The target is a four-helix bundle protein from Gammaproteobacteria.

Target sequence: MITRDPRNEICRQLERAREDLEFSLYLATDCARGDQAVMNDHQYDEIKRNFDSVCTVLRDLKSR

Starting antibody Fv, with each chain numbered sequentially: VH: EVQLVQSGAEVKKPGSSVKVSCKASGGSLDRLFISWVRQAPGQGLEWMGVILLSYGKANYAQKFQGRVTITADESTSTAYMELSSLRSEDTAVYYCARRRYYYSGFDSWGQGTLVTVSS VL: NFMLTQPHSVSESPGKTVTISCTRSSGSIGGNFVQWYQQRPGSAPTTVIYEDDQRPSGVPDRFSGSIDSSSNSASLTISGLKTEDEADYYCQSVGSYKPILVFGGGTKLTVL

Predicted complex (target, then binder):
């Protein structure tokens, strides 16, 4: 018997998204400044904000 | 789950260098973040730095900048920590620790490697 | 950078409840996840709380974590205290914009 719980699948997908955002932020850490920056400060802050939002949603979903 | 096995204990003289290895196995090794944490006798935990194994990019705690080098060999799933210009204050147990995501906690710890620096 | 400050030691009797605090010196405690580690003598640390209030599989539900924004602190609470809980406890968090990981100074829990 297979039980489907969309909450568990949603959390799994959001965890993958968090991982991808975190990976991008990590790679850009030393490149967020200066002439050699891959990502400017605004772009970095936007991605970080999205990462934080996903973390917040995951915390709320897991606390219920 | 991911298991971390470290190289054996070392005894070093002041001024020399030590290189500790940390081999990861089991589980998914994709996007593996390995941190190095040390603990001097009777002291607390002190974070030294982190590396993303698949990309080889390392970041260091300011205290260790210039003395520590963290590297990776993706083909063997092994991270290395090399600490140079050793002093007696560097006597400690050195742990590697893994987490799947950088901003979350550690889910695996190596067994620790005692490095003793003495004359 | 920031610091995490813990009491040096706490003690309590078996069966009672103890709370270990972890205060962040700058930036909001709620802005990044807090983890708690338990370390017995001679052993590597193990995680008892991750992401503020989550328990890994195998950690008893008498361990709980919480965040208090008004005091800018996190807390580890151990209820139904057992002698096996005697250990050092460390909190840990990260910086918002740098891959900086910080441990608290550690708290020695004695069960009398």

All structures and outcomes here are computed, so each verdict comes from a prediction and none from an experiment.

Trial 1 combines heavy-chain Lys57→Arg and Tyr103→Pro with light-chain Pro99→Thr. On the target, Lys57 contacts Tyr26 and Leu27 and pairs with Asp30, Tyr103 touches Phe51 and makes a backbone hydrogen bond to Glu22, and Pro99 rests on Thr29. The variant underperforms the starting design in silico. It has no reliable pose, but proline lacks a backbone NH and may forfeit the bond to Glu22.

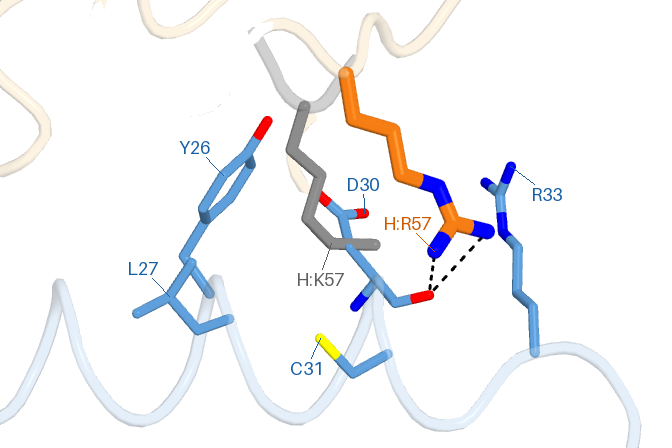
Heavy-chain Lys57→Arg near target Tyr26, Leu27 and Asp30, with the old side chain gray, the new one orange and the target residues blue. These views use one predicted model apiece and draw its polar contacts as dashes; the discussion ignores those that don't recur across predictions.

Trial 2 makes heavy-chain Tyr55→His and Ala58→Leu plus light-chain Gly30→Ser. Tyr55 lies against target Leu27, while Ala58 grazes target Tyr26 and Asp30, and Gly30 grazes target Arg59. The result is about level by the score, and the starting design stays the running best. The new contacts are too uncertain to interpret.

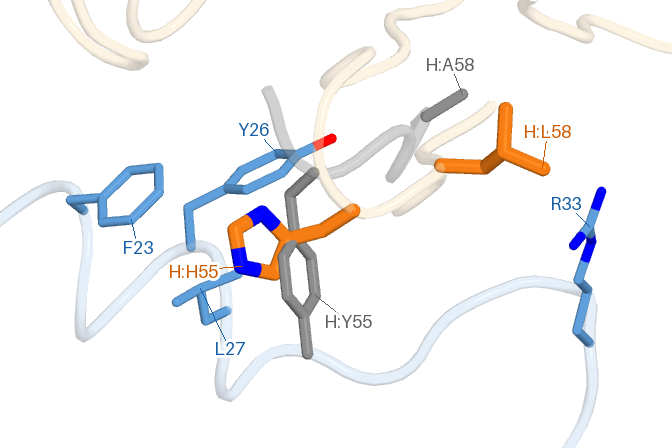
Heavy-chain Tyr55→His and Ala58→Leu near target Phe23, Tyr26 and Leu27.

Trial 3 tests heavy-chain Phe33→Leu with light-chain Phe33→Tyr and Pro99→Thr. The heavy-chain ring meets target Tyr26, the light-chain ring covers target Cys55 and Arg59, and the proline touches target Thr29. By the model, this variant is less likely to bind. No dependable pose emerges to show which mutation is responsible.

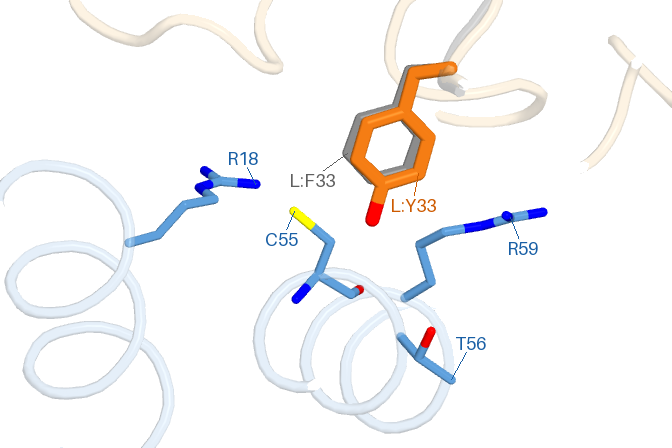
Light-chain Phe33→Tyr, overlaid on the earlier design's pose, near target Cys55 and Arg59.

Trial 4 introduces heavy-chain Ser54→Asp and Tyr103→Leu with light-chain Tyr97→Arg. Ser54 has no lasting contact, Tyr103 meets target Glu22 and Phe51, and Tyr97 leans on target Tyr44. The combination is superior by the score and becomes the running best. Leu103 keeps the old contacts and adds target Lys48, while Asp54 stays free. Arg97 lies along target Asp41 and Tyr44 and forms a salt bridge with Asp45. A positive charge plausibly suits this acidic patch, though its share of the gain is not isolated.

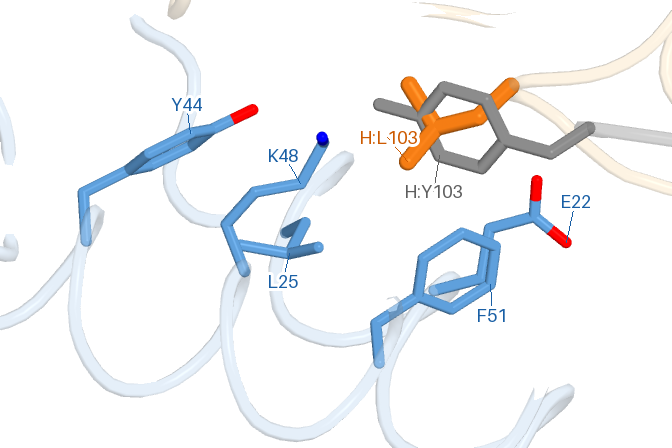
Heavy-chain Tyr103→Leu among target Glu22, Lys48 and Phe51.

Trial 5 pairs heavy-chain Asn59→Tyr with light-chain Glu51→His, Arg97→His and Pro99→Ser. Asn59 hydrogen-bonds to target Tyr26, Glu51 and Arg97 form salt bridges with target Arg18 and Asp45 respectively, and Pro99 touches target Thr29. The variant is far less likely to bind, by the model. Its pose is unresolved, but mostly neutral histidines would probably sustain neither salt bridge.

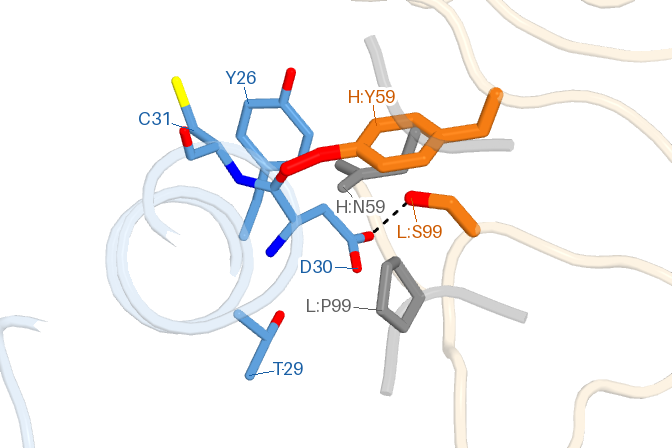
Heavy-chain Asn59→Tyr and light-chain Pro99→Ser near target Tyr26, Thr29 and Asp30.

Trial 6 makes heavy-chain Arg31→Lys and light-chain Gly31→Val and Phe33→Met. On the target, Arg31 engages Glu19, Asp20 and Phe23, Gly31 has a backbone hydrogen bond to Lys48, and Phe33 spans Phe51, Cys55 and Arg59. In silico the variant roughly matches the running best and is not kept. Lys31 retains only the Asp20 salt bridge, Val31 keeps the backbone bond, and Met33 touches only Cys55. A new hydrogen bond from light-chain Asn32 to target Lys48 may offset the lost packing.

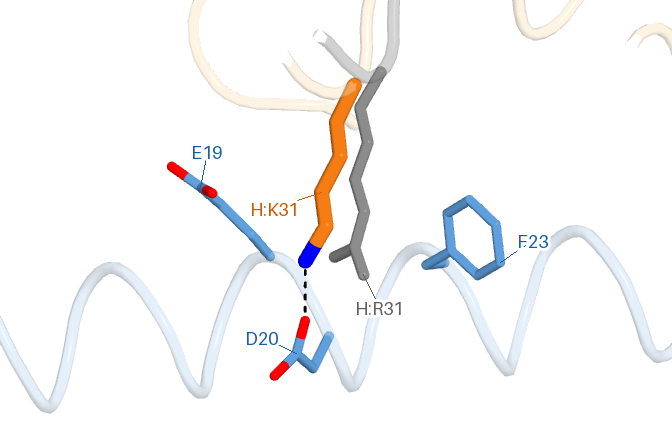
Heavy-chain Arg31→Lys beside target Glu19, Asp20 and Phe23.

Trial 7 tests heavy-chain Lys57→Ile and Tyr102→Phe with light-chain Lys98→Val. Lys57 contacts target Tyr26 and Leu27, Tyr102 contacts target Glu22 and Tyr26, and Lys98 brushes target Thr29. The variant is about as likely to bind, by the model, so the running best stands. Ile57 holds Tyr26 but loses Leu27, Val98 has no stable partner, and Phe102 reproduces the tyrosine's contacts, which suggests that the hydroxyl is dispensable.

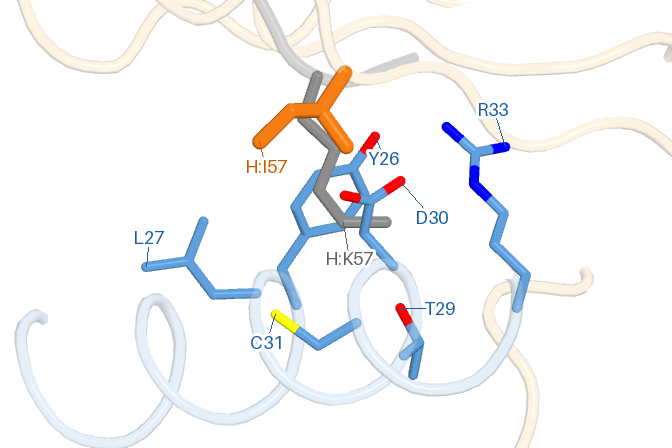
Heavy-chain Lys57→Ile near target Tyr26, Leu27 and Asp30.

Trial 8 brings heavy-chain Leu103→Pro together with light-chain Lys98→Ser and Pro99→Thr. Leu103 makes a backbone hydrogen bond to target Glu22 and nestles against Lys48 and Phe51, while both light-chain residues sit by target Thr29. This set is inferior by the score and yields no trustworthy pose. Proline may again remove the backbone bond, but every variant with Thr99 so far has also lost ground.

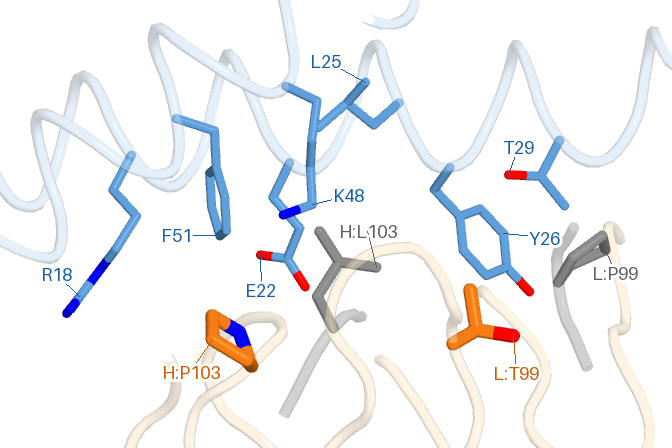
Heavy-chain Leu103→Pro and light-chain Pro99→Thr with target Glu22, Thr29 and Phe51.

Trial 9 is light-chain Pro99→Val alone, replacing the ring that rests on target Thr29. It outperforms the running best in silico and is carried forward. Valine has no persistent contact here, so the benefit seems indirect. Light-chain Arg97 trades its salt bridge with target Asp45 for hydrogen bonds to the backbone of target Ala28 and Met39, and heavy-chain Asn59 settles against target Tyr26. Valine may let the loop rearrange while keeping this site nonpolar, unlike threonine or serine.

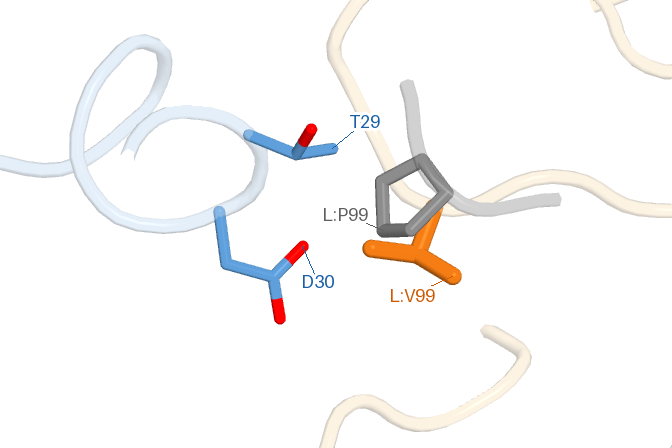
Light-chain Pro99→Val beside target Thr29 and Asp30.

Trial 10 makes heavy-chain Arg31→Phe, Lys57→Leu and Tyr102→Phe. On the target, Arg31 bonds to the Glu19 backbone, pairs with Asp20 and touches Phe23; Lys57 meets Tyr26 and Leu27; and Tyr102 meets Glu22 and Tyr26. By the score, the variant is inferior. Phe31 keeps only Phe23, while Leu57 and Phe102 keep only Tyr26. Losing polar contacts along the target's acidic stretch is a plausible cause.

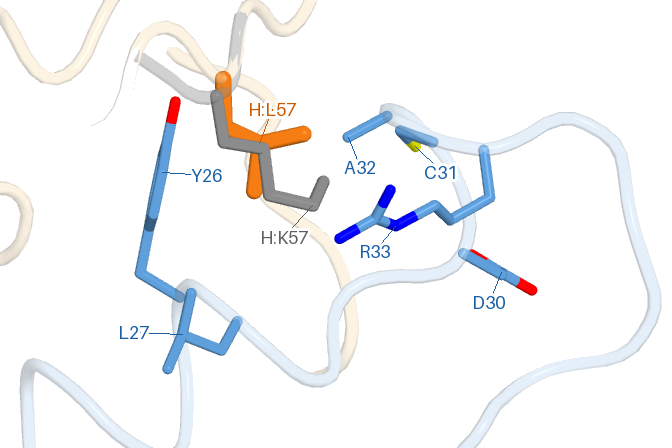
Heavy-chain Lys57→Leu near target Tyr26, Leu27 and Asp30.

Trial 11 isolates heavy-chain Tyr101→Asn, where the ring lies across target Arg18, Glu19 and Glu22. The mutant is less likely to bind, by the model. Asparagine reaches only Glu22, so the likely cost is packing lost with nothing gained elsewhere.

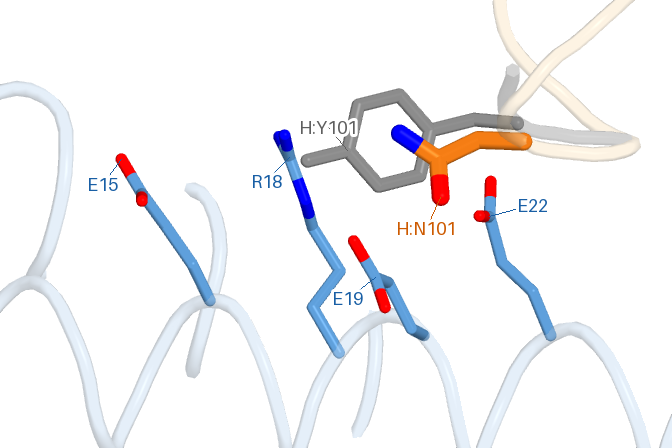
Heavy-chain Tyr101→Asn with target Arg18, Glu19 and Glu22.

Trial 12 tests heavy-chain Asp30→Arg at a position with no regular target contact. The outcome is essentially unchanged in silico, and the mutation is not kept. Arg30 forms a salt bridge with target Glu19 but also approaches target Arg16, so attraction and repulsion may cancel.

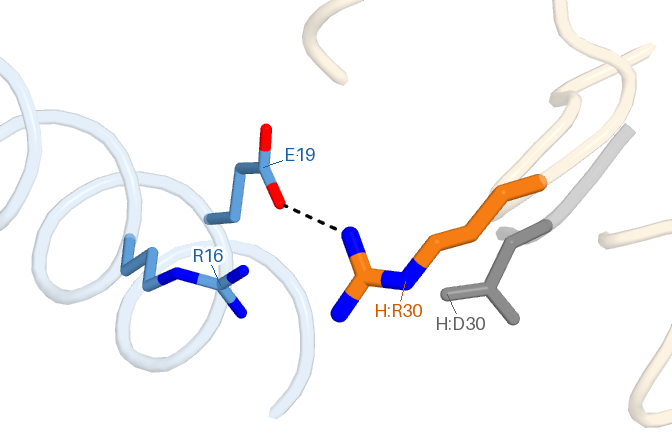
Heavy-chain Asp30→Arg near target Arg16 and Glu19.

Trial 13 combines heavy-chain Arg31→Phe, Lys57→Leu and Tyr102→Phe with light-chain Arg97→Tyr. The heavy-chain residues begin with the same contacts as in trial 10. Arg97 bonds to the backbone of target Ala28, Met39 and Asn40, pairs with Asp41 and touches Tyr44. The variant underperforms by a wide margin in silico. Its pose is uncertain, but the steeper fall than in trial 10 points to the loss of Arg97's polar network.

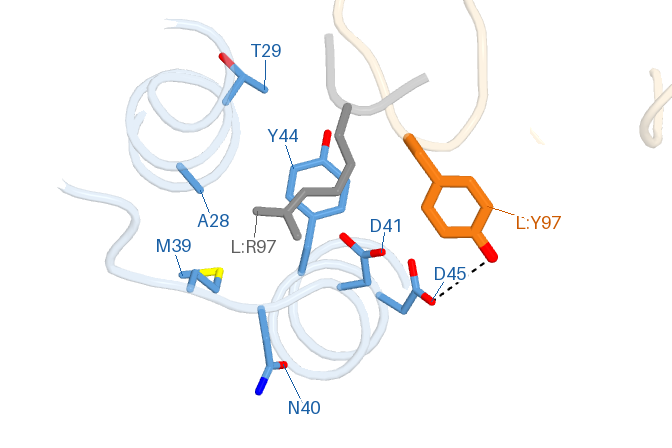
Light-chain Arg97→Tyr among target Ala28, Met39, Asp41 and Tyr44.

Trial 14 joins heavy-chain Asp30→Arg and Tyr102→Phe to light-chain Gln54→Glu. Asp30 is unengaged, Tyr102 contacts target Glu22 and Tyr26, and Gln54 skims target Arg59. The result is inferior by the score. Arg30 pairs with target Glu19 and Phe102 preserves the old contacts, but Glu54 finds no partner. Light-chain Glu51 also loses its salt bridge to target Arg18, and light-chain Phe33 leaves target Phe51. Both heavy-chain mutations are tolerated in earlier trials, which makes Glu54 the likelier cause.

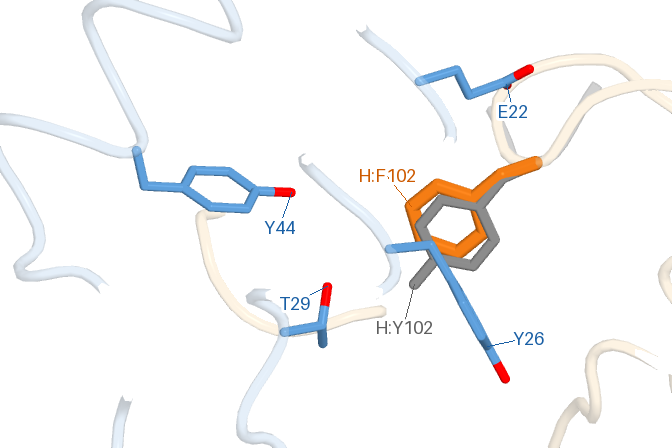
Heavy-chain Tyr102→Phe near target Glu22, Tyr26 and Thr29.

Trial 15 makes heavy-chain Asp30→Arg, Phe33→Tyr, Tyr101→Gly and Tyr102→Phe. Asp30 has no partner, Phe33 touches target Tyr26, Tyr101 covers target Arg18, Glu19 and Glu22, and Tyr102 meets Glu22 and Tyr26. By the model, this design is more likely to bind, and it becomes the running best. Arg30 now bridges both Glu19 and Asp20 of the target, and Tyr33 stays on Tyr26. Gly101 hardly reaches the target, but Phe102 lies against target Leu25, Tyr26 and Thr29 while keeping its backbone bond to Glu22. Glycine's flexibility may let the neighbouring ring seat better, repaying lost packing as asparagine does not, although no mutation can be credited alone.

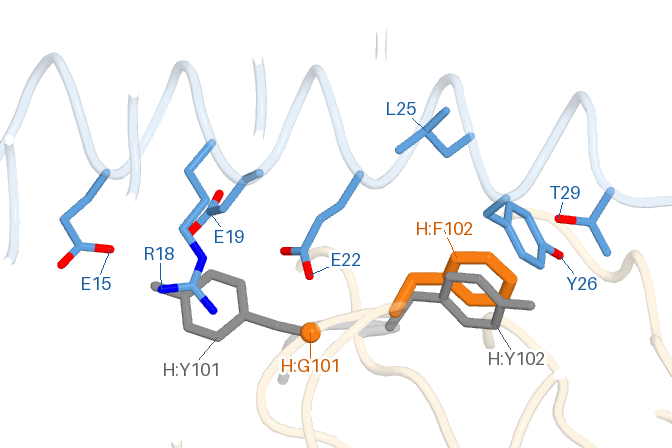
Heavy-chain Tyr102→Phe and Tyr101→Gly with target Glu22, Leu25, Tyr26 and Thr29.

Trial 16 tests heavy-chain Arg31→Phe and Asp54→Ser with light-chain Lys98→Gly. Arg31 engages target Glu19, Asp20 and Phe23, Asp54 is free, and Lys98 just reaches target Asp30. The variant outperforms in silico and takes over as the running best. Phe31 rests on Glu19 and Phe23, Ser54 remains free, and Gly98 grazes target Tyr44. Heavy-chain Lys57 also regains its salt bridge with target Asp30. Phe31 may be acceptable here, in contrast to trial 10, because heavy-chain Arg30 now serves the acidic residues.

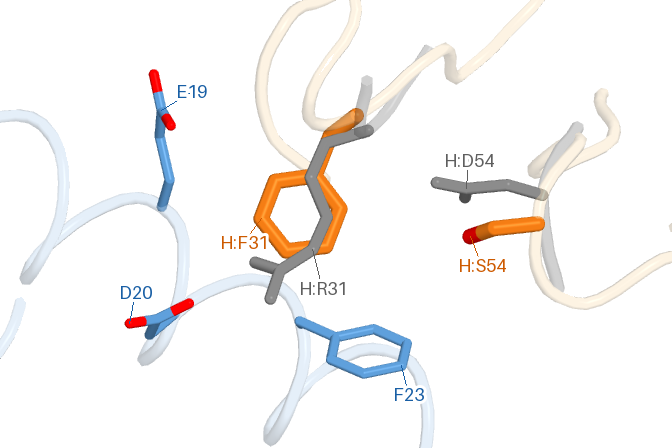
Heavy-chain Arg31→Phe and Asp54→Ser with target Glu19, Asp20 and Phe23.

Trial 17 combines heavy-chain Arg100→Glu and Gly101→Ser with light-chain Arg97→Tyr. On the target, Arg100 pairs with Glu15 close to Arg18, Gly101 brushes Glu22, and Arg97 bridges Asp41 and Asp45 beside Tyr44. The variant is far inferior by the score. Glu100 pairs with Arg18, Ser101 hydrogen-bonds to Glu22, and Tyr97 contacts target Arg33, Asp41 and Tyr44. These gains apparently cannot replace the arginines' salt bridges and the hydrogen bonds from heavy-chain Ser104 to target Arg18 and Glu22, which also disappear.

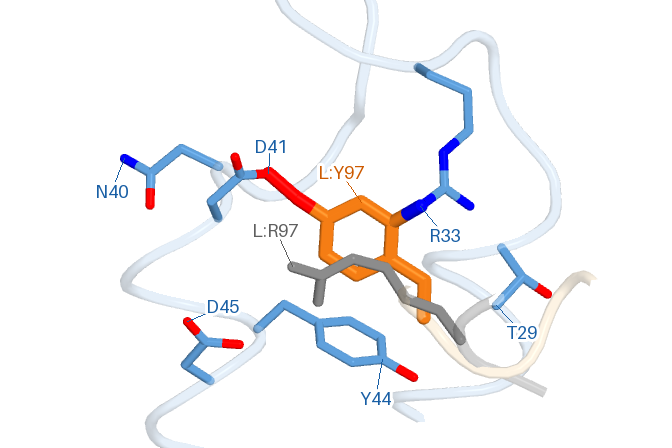
Light-chain Arg97→Tyr among target Arg33, Asp41, Tyr44 and Asp45.

The overall best is the design from trial 16, which accumulates the mutations of trials 4, 9, 15 and 16, with heavy-chain position 54 back at serine. By the model it is far more likely to bind than the start, and its interface is predicted with moderate confidence.

Final sequence: VH: EVQLVQSGAEVKKPGSSVKVSCKASGGSLRFLYISWVRQAPGQGLEWMGVILLSYGKANYAQKFQGRVTITADESTSTAYMELSSLRSEDTAVYYCARRRGFLSGFDSWGQGTLVTVSS VL: NFMLTQPHSVSESPGKTVTISCTRSSGSIGGNFVQWYQQRPGSAPTTVIYEDDQRPSGVPDRFSGSIDSSSNSASLTISGLKTEDEADYYCQSVGSRGVILVFGGGTKLTVL

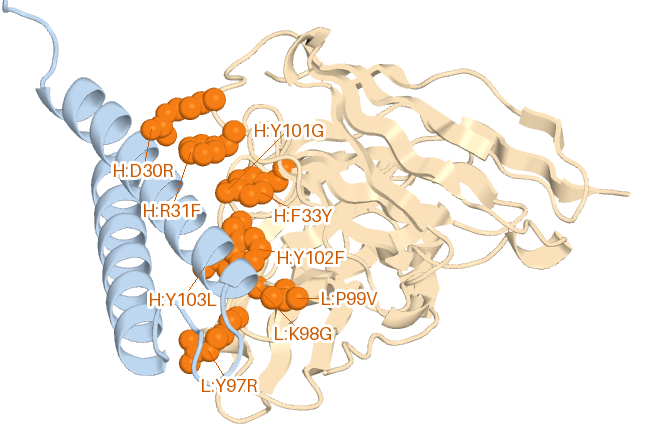
The final complex, with the target pale blue, the binder pale orange and side chains that differ from the start as orange spheres.

Against this target, the predictions favor a hydrophobic centre flanked by positive charges. Aromatic or aliphatic side chains at heavy-chain 31, 33, 52, 55 and 102 cover the target's Phe23, Leu25, Tyr26 and Leu27. Heavy-chain Leu103 and light-chain Phe33 meet target Phe51, and a small nonpolar light-chain Val99 sits by target Thr29. Backbone hydrogen bonds from heavy-chain 102 to 104 hold target Glu22.

Around that centre, the favored salt bridges join heavy-chain Arg30 to target Glu19 and Asp20, heavy-chain Lys57 to target Asp30, heavy-chain Arg100 to target Glu15, and light-chain Arg97 to target Asp41 and Asp45. Light-chain Glu51 supplies the opposite charge for target Arg18.

The predictions disfavor replacing light-chain Arg97, putting proline at heavy-chain 103, and placing threonine or serine at light-chain 99 or glutamate at light-chain 54, though this evidence comes from combined mutations. They also suggest keeping heavy-chain Arg31 and Tyr101 unless neighbouring residues make up for the lost contacts.